# A nanobody against a Chitinophaga MepB family protein

The nanobody covers a patch of strands and loops on a MepB family protein from Chitinophaga. Aromatic side chains share this surface with a glutamate-rich loop, a lysine-rich loop and several arginines. All structures and changes in binding described here are computed, not measured.

Target sequence: MHPLIHQIERTVFAPCGLAITDIVKDAESEEYHGYDLQCNNNIRIKFRLAKLTPKKVGNFVALWKRSSAGVTEPFEHDDPFDYYLVAVQSENTYGLFFFPKYVLAKNGILTHEGKEGKRGFRLYPDWVKAPNRQAEKTQLWQSPFFIPLEEGDSNAAEKLRHIRQLK

Starting nanobody: QVQLVESGGGLVQPGGSLRLSCAASGFTSDDEGTTWVRQAPGKGPEWIATIGSSGSEKYADSTKGRFTISRDNAKNTLYLQMTSLKPEDTALYYCARLVYDYAVDELGLYRGPGTQVTVSS

Predicted complex (target, then binder):
Amino acid sequence: MHPLIHQIERTVFAPCGLAITDIVKDAESEEYHGYDLQCNNNIRIKFRLAKLTPKKVGNFVALWKRSSAGVTEPFEHDDPFDYYLVAVQSENTYGLFFFPKYVLAKNGILTHEGKEGKRGFRLYPDWVKAPNRQAEKTQLWQSPFFIPLEEGDSNAAEKLRHIRQLK
Amino acid sequence: QVQLVESGGGLVQPGGSLRLSCAASGFTSDDEGTTWVRQAPGKGPEWIATIGSSGSEKYADSTKGRFTISRDNAKNTLYLQMTSLKPEDTALYYCARLVYDYAVDELGLYRGPGTQVTVSS
Repeated sequence: MHPLIHQIERTVFAPCGLAITDIVKDAESEEYHGYDLQCNNNIRIKFRLAKLTPKKVGNFVALWKRSSAGVTEPFEHDDPFDYYLVAVQSENTYGLFFFPKYVLAKNGILTHEGKEGKRGFRLYPDWVKAPNRQAEKTQLWQSPFFIPLEEGDSNAAEKLRHIRQLK
Repeated sequence: QVQLVESGGGLVQPGGSLRLSCAASGFTSDDEGTTWVRQAPGKGPEWIATIGSSGSEKYADSTKGRFTISRDNAKNTLYLQMTSLKPEDTALYYCARLVYDYAVDELGLYRGPGTQVTVSS
């Protein structure tokens, strides 16, 4: 299991009343350290660690599934998960994006209402200066769901609690 | 330009062996979603095997123990070693990979045209 998941559970999840009850490694997402987390109250979270990309600002993450026919496809709005948790990094800093599923659907990441989603997308943590207008728009919809991991972890737990209350 | 090209197919007798290759060009090595798929005439695609970035291997039950997936990162080539071939293994075999495309900032699905494997006496 990735050490960062233990840290998130202890310092962010537990203080806000979120307990991991089962962890399943996603064998097809090893490049992004993929896990499916089952939590209390039937909360289901997909976890990934995003990658730095040398030639582009921000981080990149894959989010896809394998169909019964053996091909890859984007996730769908109706697929059985509630949140997408993505750890992001810079040189010396980690942060989290904690996305409710509806946010991903609204922003074209999930297949929804006949519009095909994406198999991966770019993340712009708050510490990144967006390089162009399209990146600024992306950062704008992502920023409400960003949780910096800093000294004084109580802020992270409170931010996560706030995100869980949004509709 | 991104391309995947399979080779190594052909006609083989039951019980025989073949090694399929999938050469990649026009992109950096990318291990996400690296897999072999086959499609028999009149049937849907069937997943065969996946190899992860750590070298972990996963196989469909229909071919487990007879087929081996591997790769050579230096040559950017994926392999499928097939043994104990049966008439039921007759299909078009192709590889598929997810490749990051800087131009559109997305993961694109790429597959080759496939190589025909025919198992017949």

Numbering runs sequentially along each chain, without an antibody scheme. Initially, the binder's CDR2 meets target Glu28, Glu30 and Glu31, while CDR1 lies against target Tyr32, Trp64 and Arg66. CDR3 reaches from target Lys55 and Lys56 across Phe60 and Arg122 to Thr72.

## Across the aromatic surface

The first candidate, with Ser53Arg, Tyr102Phe and Leu107Tyr, is seemingly a far weaker binder than the starting design when modelled with the target. Originally, Ser53 hydrogen-bonds to target Glu31, Tyr102 lies along target Lys55 and Lys56, and Leu107 nestles against target Phe60, Ala62 and Arg119. The variant cannot be placed reliably, and no single mutation can take the blame.

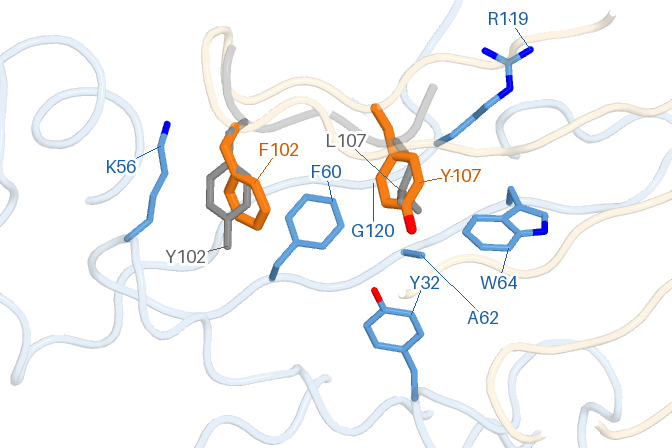
Leu107Tyr and Tyr102Phe, with old side chains gray, new ones orange, and target residues including Lys56, Phe60 and Arg119 blue. The close-ups each come from a single predicted structure, whose polar contacts are dashed; some don't hold up in repeat predictions, and the text doesn't count them.

Introducing Thr35Val, Leu98Arg and Tyr100Thr into the starting design sharply lowers its predicted affinity. Thr35 normally touches target Arg66, Leu98 covers target Trp64 and Thr72, and Tyr100 rests against target Phe60 while hydrogen-bonding to Arg122. No trustworthy arrangement emerges, but burying a charge and removing an aromatic ring are both plausible costs.

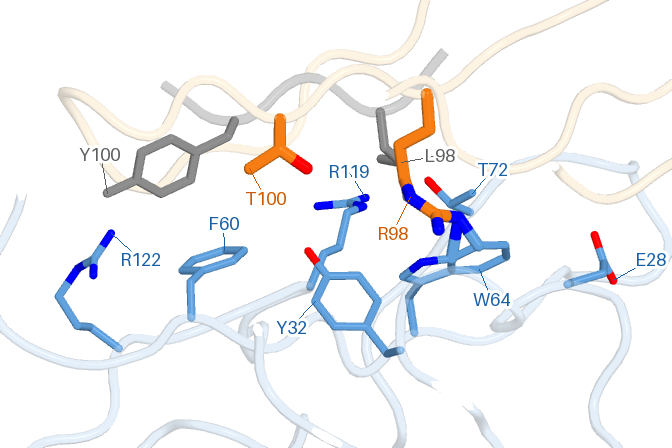
Leu98Arg and Tyr100Thr with target Phe60, Trp64, Thr72 and Arg122.

If Glu32Asp, Thr50Ala and Tyr100Glu are introduced instead, the computed verdict is severe impairment. The new geometry is uncertain. Aspartate may fall short of target Tyr32 and Trp64, which binder Glu32 reaches, and alanine cannot keep Thr50's hydrogen bond to target Glu28. Position 100 again loses its ring.

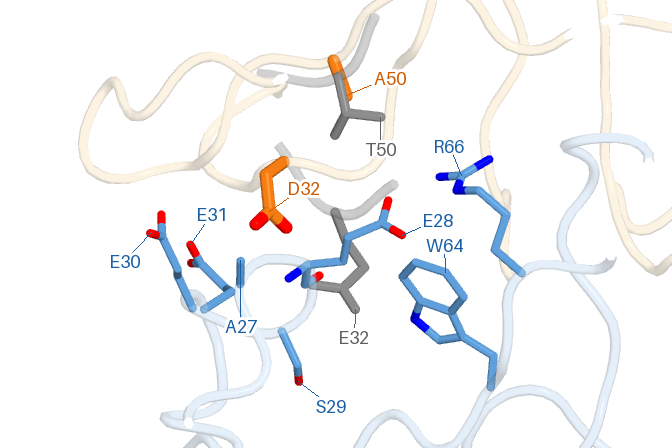
Glu32Asp and Thr50Ala, laid onto the earlier pose, with target Glu28, Ser29 and Trp64.

## CDR3, the lysine loop and the adjoining strands

If the starting design undergoes Tyr102Glu, its complex is predicted to form more readily. The tyrosine lies against target Lys55 and Lys56, with a backbone hydrogen bond to the latter. Glutamate stays against Lys55 and hydrogen-bonds to its backbone. Negative charge probably suits this lysine-rich loop, although no salt bridge appears. Elsewhere, binder Glu32 gains a hydrogen bond to target Ser29, and binder Ser56 meets target Ala27. This becomes the best design so far, and Glu102 is carried forward.

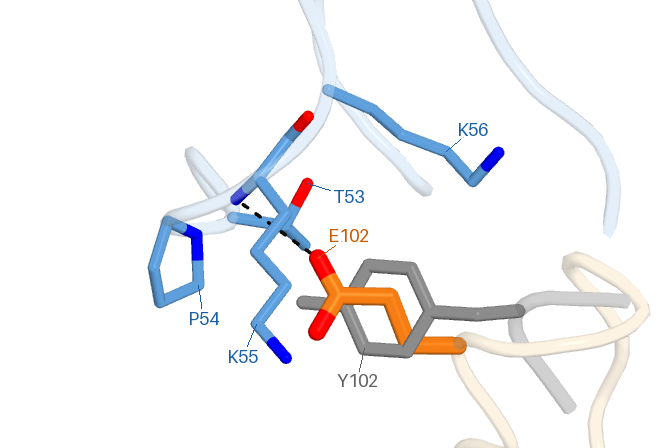
Tyr102Glu beside target Thr53, Pro54, Lys55 and Lys56.

Owing to Thr35Glu, Tyr100Asn and Asp105Gln, the modelled complex weakens greatly relative to that design. Binder Asp105 ordinarily forms a salt bridge with target Arg122, which also hydrogen-bonds to binder Tyr100. Removing both the charge and the ring may undo this cluster. Without a dependable structure, we cannot tell whether the new Glu35 pairs with target Arg66.

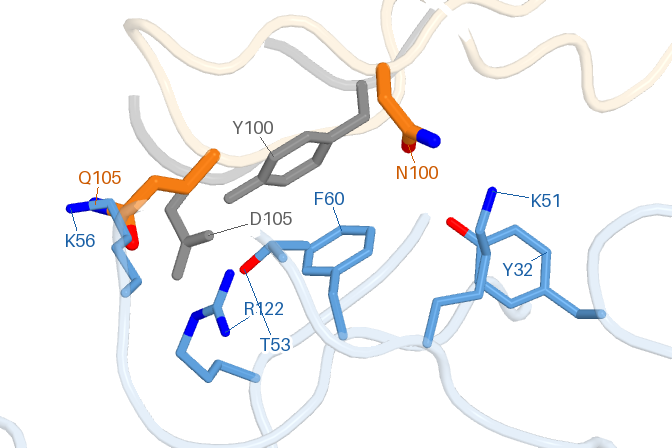
Asp105Gln and Tyr100Asn, superimposed on the earlier pose, with target Lys56, Phe60 and Arg122.

The Leu107Phe variant, modelled with the target, appears to bind far more weakly than the best design so far. Here a lone mutation leaves the placement unresolved. Leucine fits against target Phe60, Ala62 and Arg119, and since phenylalanine is also hydrophobic, the likely problem is shape: a broad, rigid ring may not fit where a branched chain does.

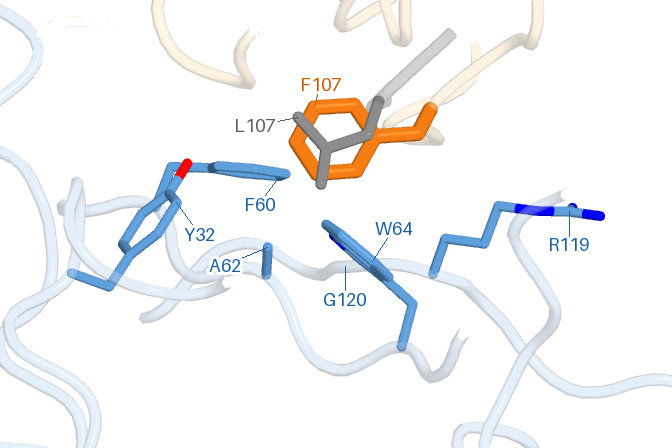
Leu107Phe with target Phe60, Ala62, Trp64 and Arg119.

Introducing Ala103Asp keeps predicted affinity about where it is. Neither side chain makes a lasting contact with the target, which suggests that extra negative charge does little without a partner. Alanine stays.

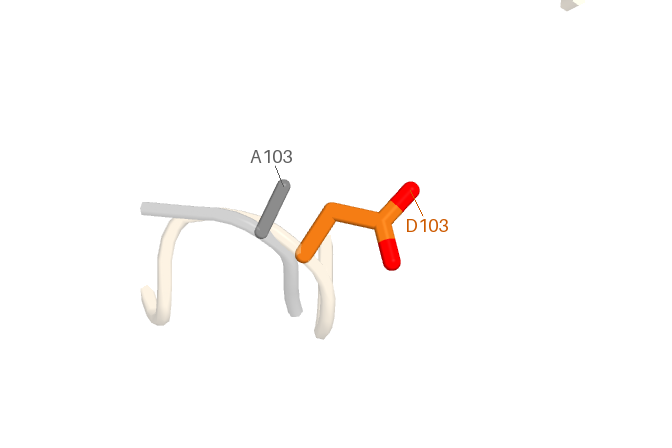
Ala103Asp, with no target residue near enough to draw.

If Tyr100Phe is introduced, the predicted verdict is essentially no change. The ring still lies against target Thr53 and Phe60, but the hydrogen bond to Arg122 goes with the hydroxyl. That bond therefore looks dispensable, though a new one between binder Glu102 and target Thr53 may compensate. Tyrosine is retained.

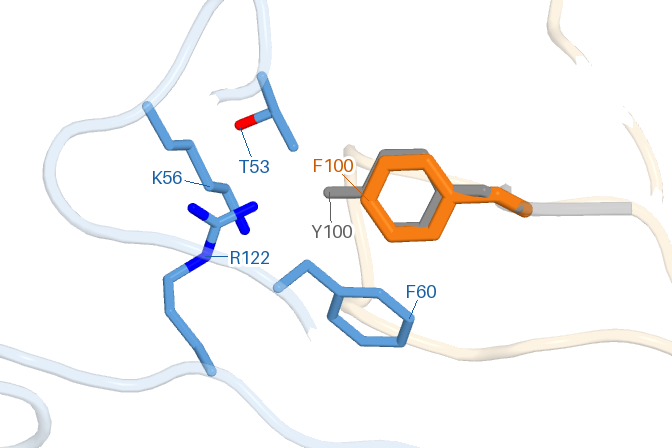
Tyr100Phe among target Thr53, Lys56, Phe60 and Arg122.

## CDR1 and CDR2 at the acidic loop

If the binder undergoes Glu32Arg, Ser53His and Lys58Arg, the complex is expected to form much less readily. Arg32 makes a salt bridge with target Glu31, His53 stays against that same glutamate, and the previously idle position 58 pairs with target Glu28. However, position 32 abandons target Ser29, Tyr32 and Trp64 and brings positive charge close to target Lys51. Lost packing and repulsion plausibly outweigh the new salt bridges.

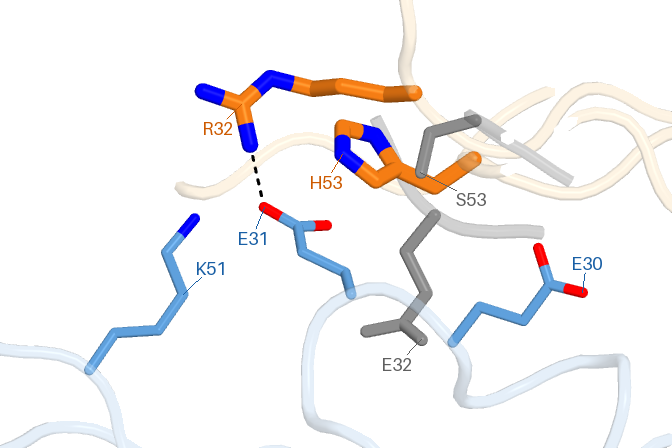
Glu32Arg and Ser53His, with the old binder laid onto the new pose, near target Glu30, Glu31 and Lys51.

With Asp31His, Glu32Ile and Thr50Lys, the predicted complex weakens greatly. Binder position 31 only grazes target Glu31, before and after. Lys50 replaces threonine's hydrogen bond to target Glu28 with a salt bridge, but Ile32 loses target Ser29 and Trp64 and merely brushes Tyr32. Again, a new charge pair seems unable to offset the other changes.

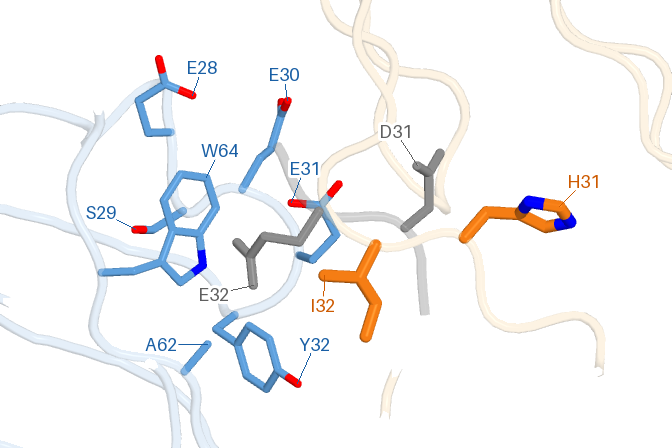
Glu32Ile and Asp31His with target Ser29, Glu31, Tyr32 and Trp64.

Modelled on its own, Glu32Ile seemingly gives a far weaker binder. Isoleucine sits against target Glu31, Tyr32 and Trp64, and binder Lys58 even gains a salt bridge to target Glu28. Yet the hydrogen bond to target Ser29 is gone, as is some packing at target Ala27 and Arg66. Hydrophobic contact apparently cannot replace glutamate's polar end, and Glu32 stays.

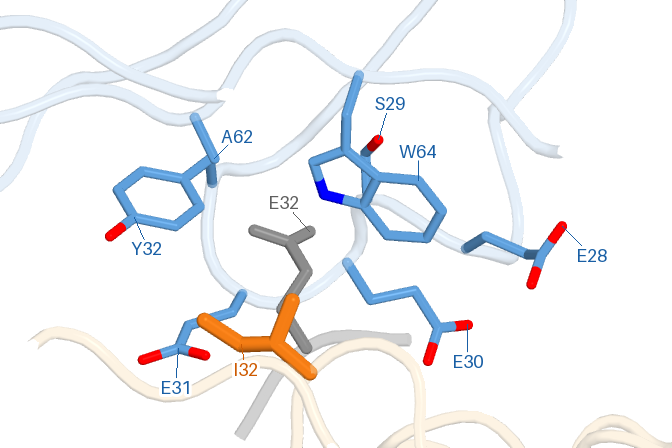
Glu32Ile near target Ser29, Glu31, Tyr32 and Trp64.

## The base of CDR3 and target Arg66 to Thr72

Introducing Lys58Asn, Gly108Ser and Leu109Glu raises predicted affinity. Where Leu109 hardly reaches target Thr72, Glu109 forms a salt bridge with target Arg66, lies against Val71 and Thr72, and hydrogen-bonds to the Thr72 backbone. Asn58, unlike the lysine, engages steadily, hydrogen-bonding to target Lys25 and touching Ala27. Position 108 remains without a stable contact.

The binder also shifts. Its Glu32 leaves target Ser29 for a hydrogen bond to target Tyr32 and a salt bridge with Lys51, and its Val37 replaces Thr35 against target Arg66. Glu109 is an attractive explanation, but the mutations arrive together and the credit cannot be divided. All three join Glu102 in the best design so far.

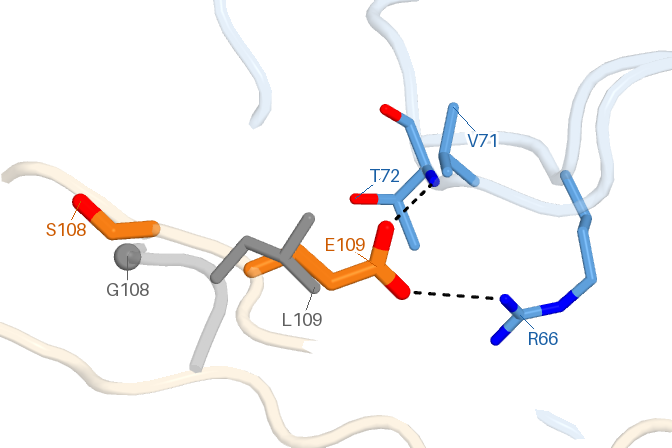
Leu109Glu and Gly108Ser with target Arg66, Val71 and Thr72.

If Leu98Met is added, the computed verdict is little or no change. Methionine covers target Trp64 and Thr72 as leucine does, so a similarly sized hydrophobic chain seems sufficient. Binder Val37 and Glu109 lose some contacts without evident cost. Leucine is kept.

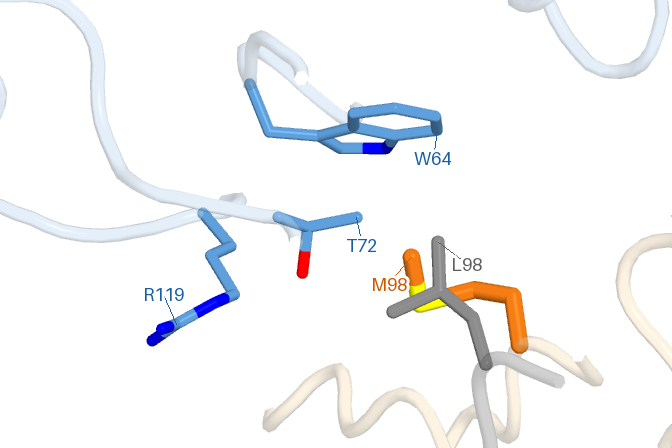
Leu98Met with target Trp64, Thr72 and Arg119.

## CDR3 around target Lys56 and Arg122

If the binder undergoes Asp105Gln, Leu107Phe and Glu109Thr, its complex is predicted to form far less readily. These mutations remove the charges that pair with target Lys56, Arg122 and Arg66, and repeat the phenylalanine that fares poorly alone. Each could contribute, but the model offers no reliable arrangement to inspect.

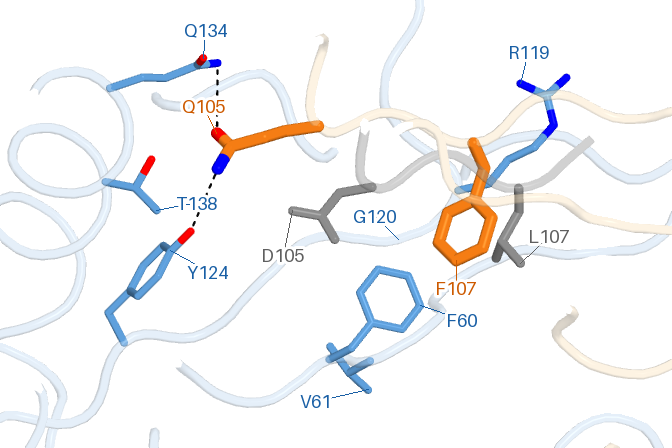
Leu107Phe and Asp105Gln with target Phe60, Val61, Arg119 and Gly120.

With Val104Glu, the modelled complex stays about as stable as before. Both side chains only skim target Lys56, and glutamate makes no salt bridge with it. Being near an opposite charge is apparently not enough, and the mutation is not carried forward.

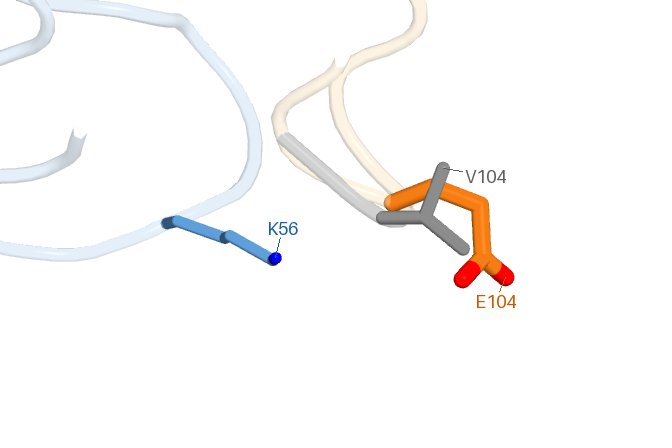
Val104Glu beside target Lys56.

The Asp105Ile variant is seemingly a far weaker binder in the model. Aspartate bridges target Lys56 and Arg122 while touching Phe60. Isoleucine cannot pair with either positive group, which may be why the binder finds no convincing placement.

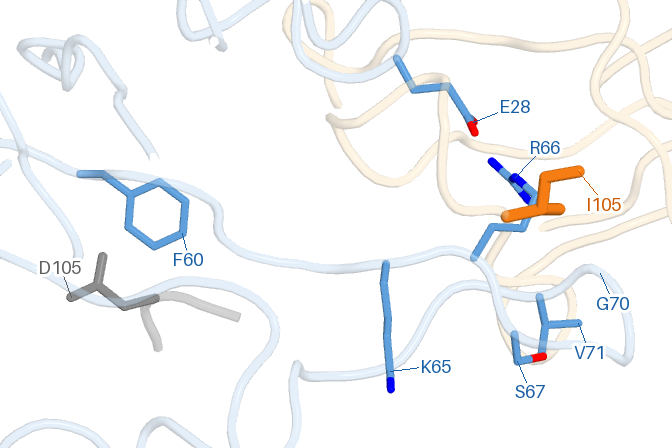
Asp105Ile, laid onto the earlier pose, with target residues including Phe60, Lys65 and Arg66.

Introducing Asp105Tyr greatly lowers predicted affinity. The ring lies against target Arg122, but the salt bridges and this position's contact with Phe60 disappear. Taken with isoleucine, and with the less clear-cut glutamine combinations, this points to a need for a compact, negatively charged side chain.

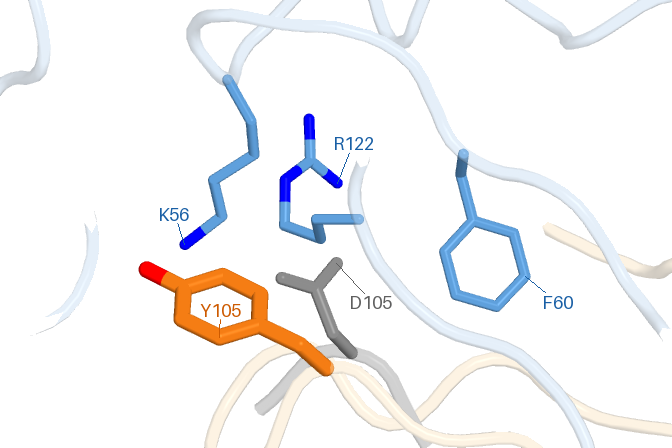
Asp105Tyr with target Lys56, Phe60 and Arg122.

## The whole interface

The best design overall carries Lys58Asn, Tyr102Glu, Gly108Ser and Leu109Glu. It is predicted to bind far better than the starting nanobody, although confidence in its modelled interface is only moderate.

Final nanobody: QVQLVESGGGLVQPGGSLRLSCAASGFTSDDEGTTWVRQAPGKGPEWIATIGSSGSENYADSTKGRFTISRDNAKNTLYLQMTSLKPEDTALYYCARLVYDEAVDELSEYRGPGTQVTVSS

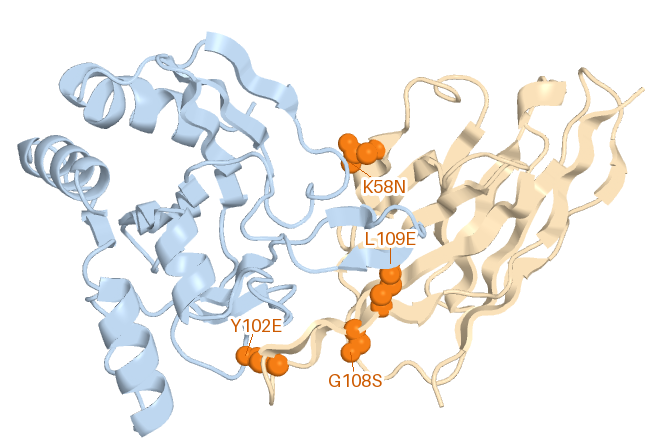
The final complex, with the target pale blue, the binder pale orange and side chains that differ from the start as orange spheres.

The predictions favor acidic side chains with definite partners. Binder Asp105 pairs with target Lys56 and Arg122, binder Glu32 meets target Tyr32 and Lys51, and binder Glu102 hydrogen-bonds along the target's Thr53 to Lys56 loop. Glu109, facing target Arg66, and Asn58, facing target Lys25, are favored as a group with binder Ser108. Extra acids at binder positions 103 and 104 bring no predicted gain.

Between these polar contacts, the models favor well-fitted hydrophobic groups: leucine at 107 against target Phe60 and Ala62, leucine or methionine at 98 over target Trp64, and tyrosine or phenylalanine at 100 beside target Phe60. They argue against an aromatic ring at 107, an uncharged residue at 105, and giving up Glu32, even when new salt bridges to the target's acidic loop come in exchange.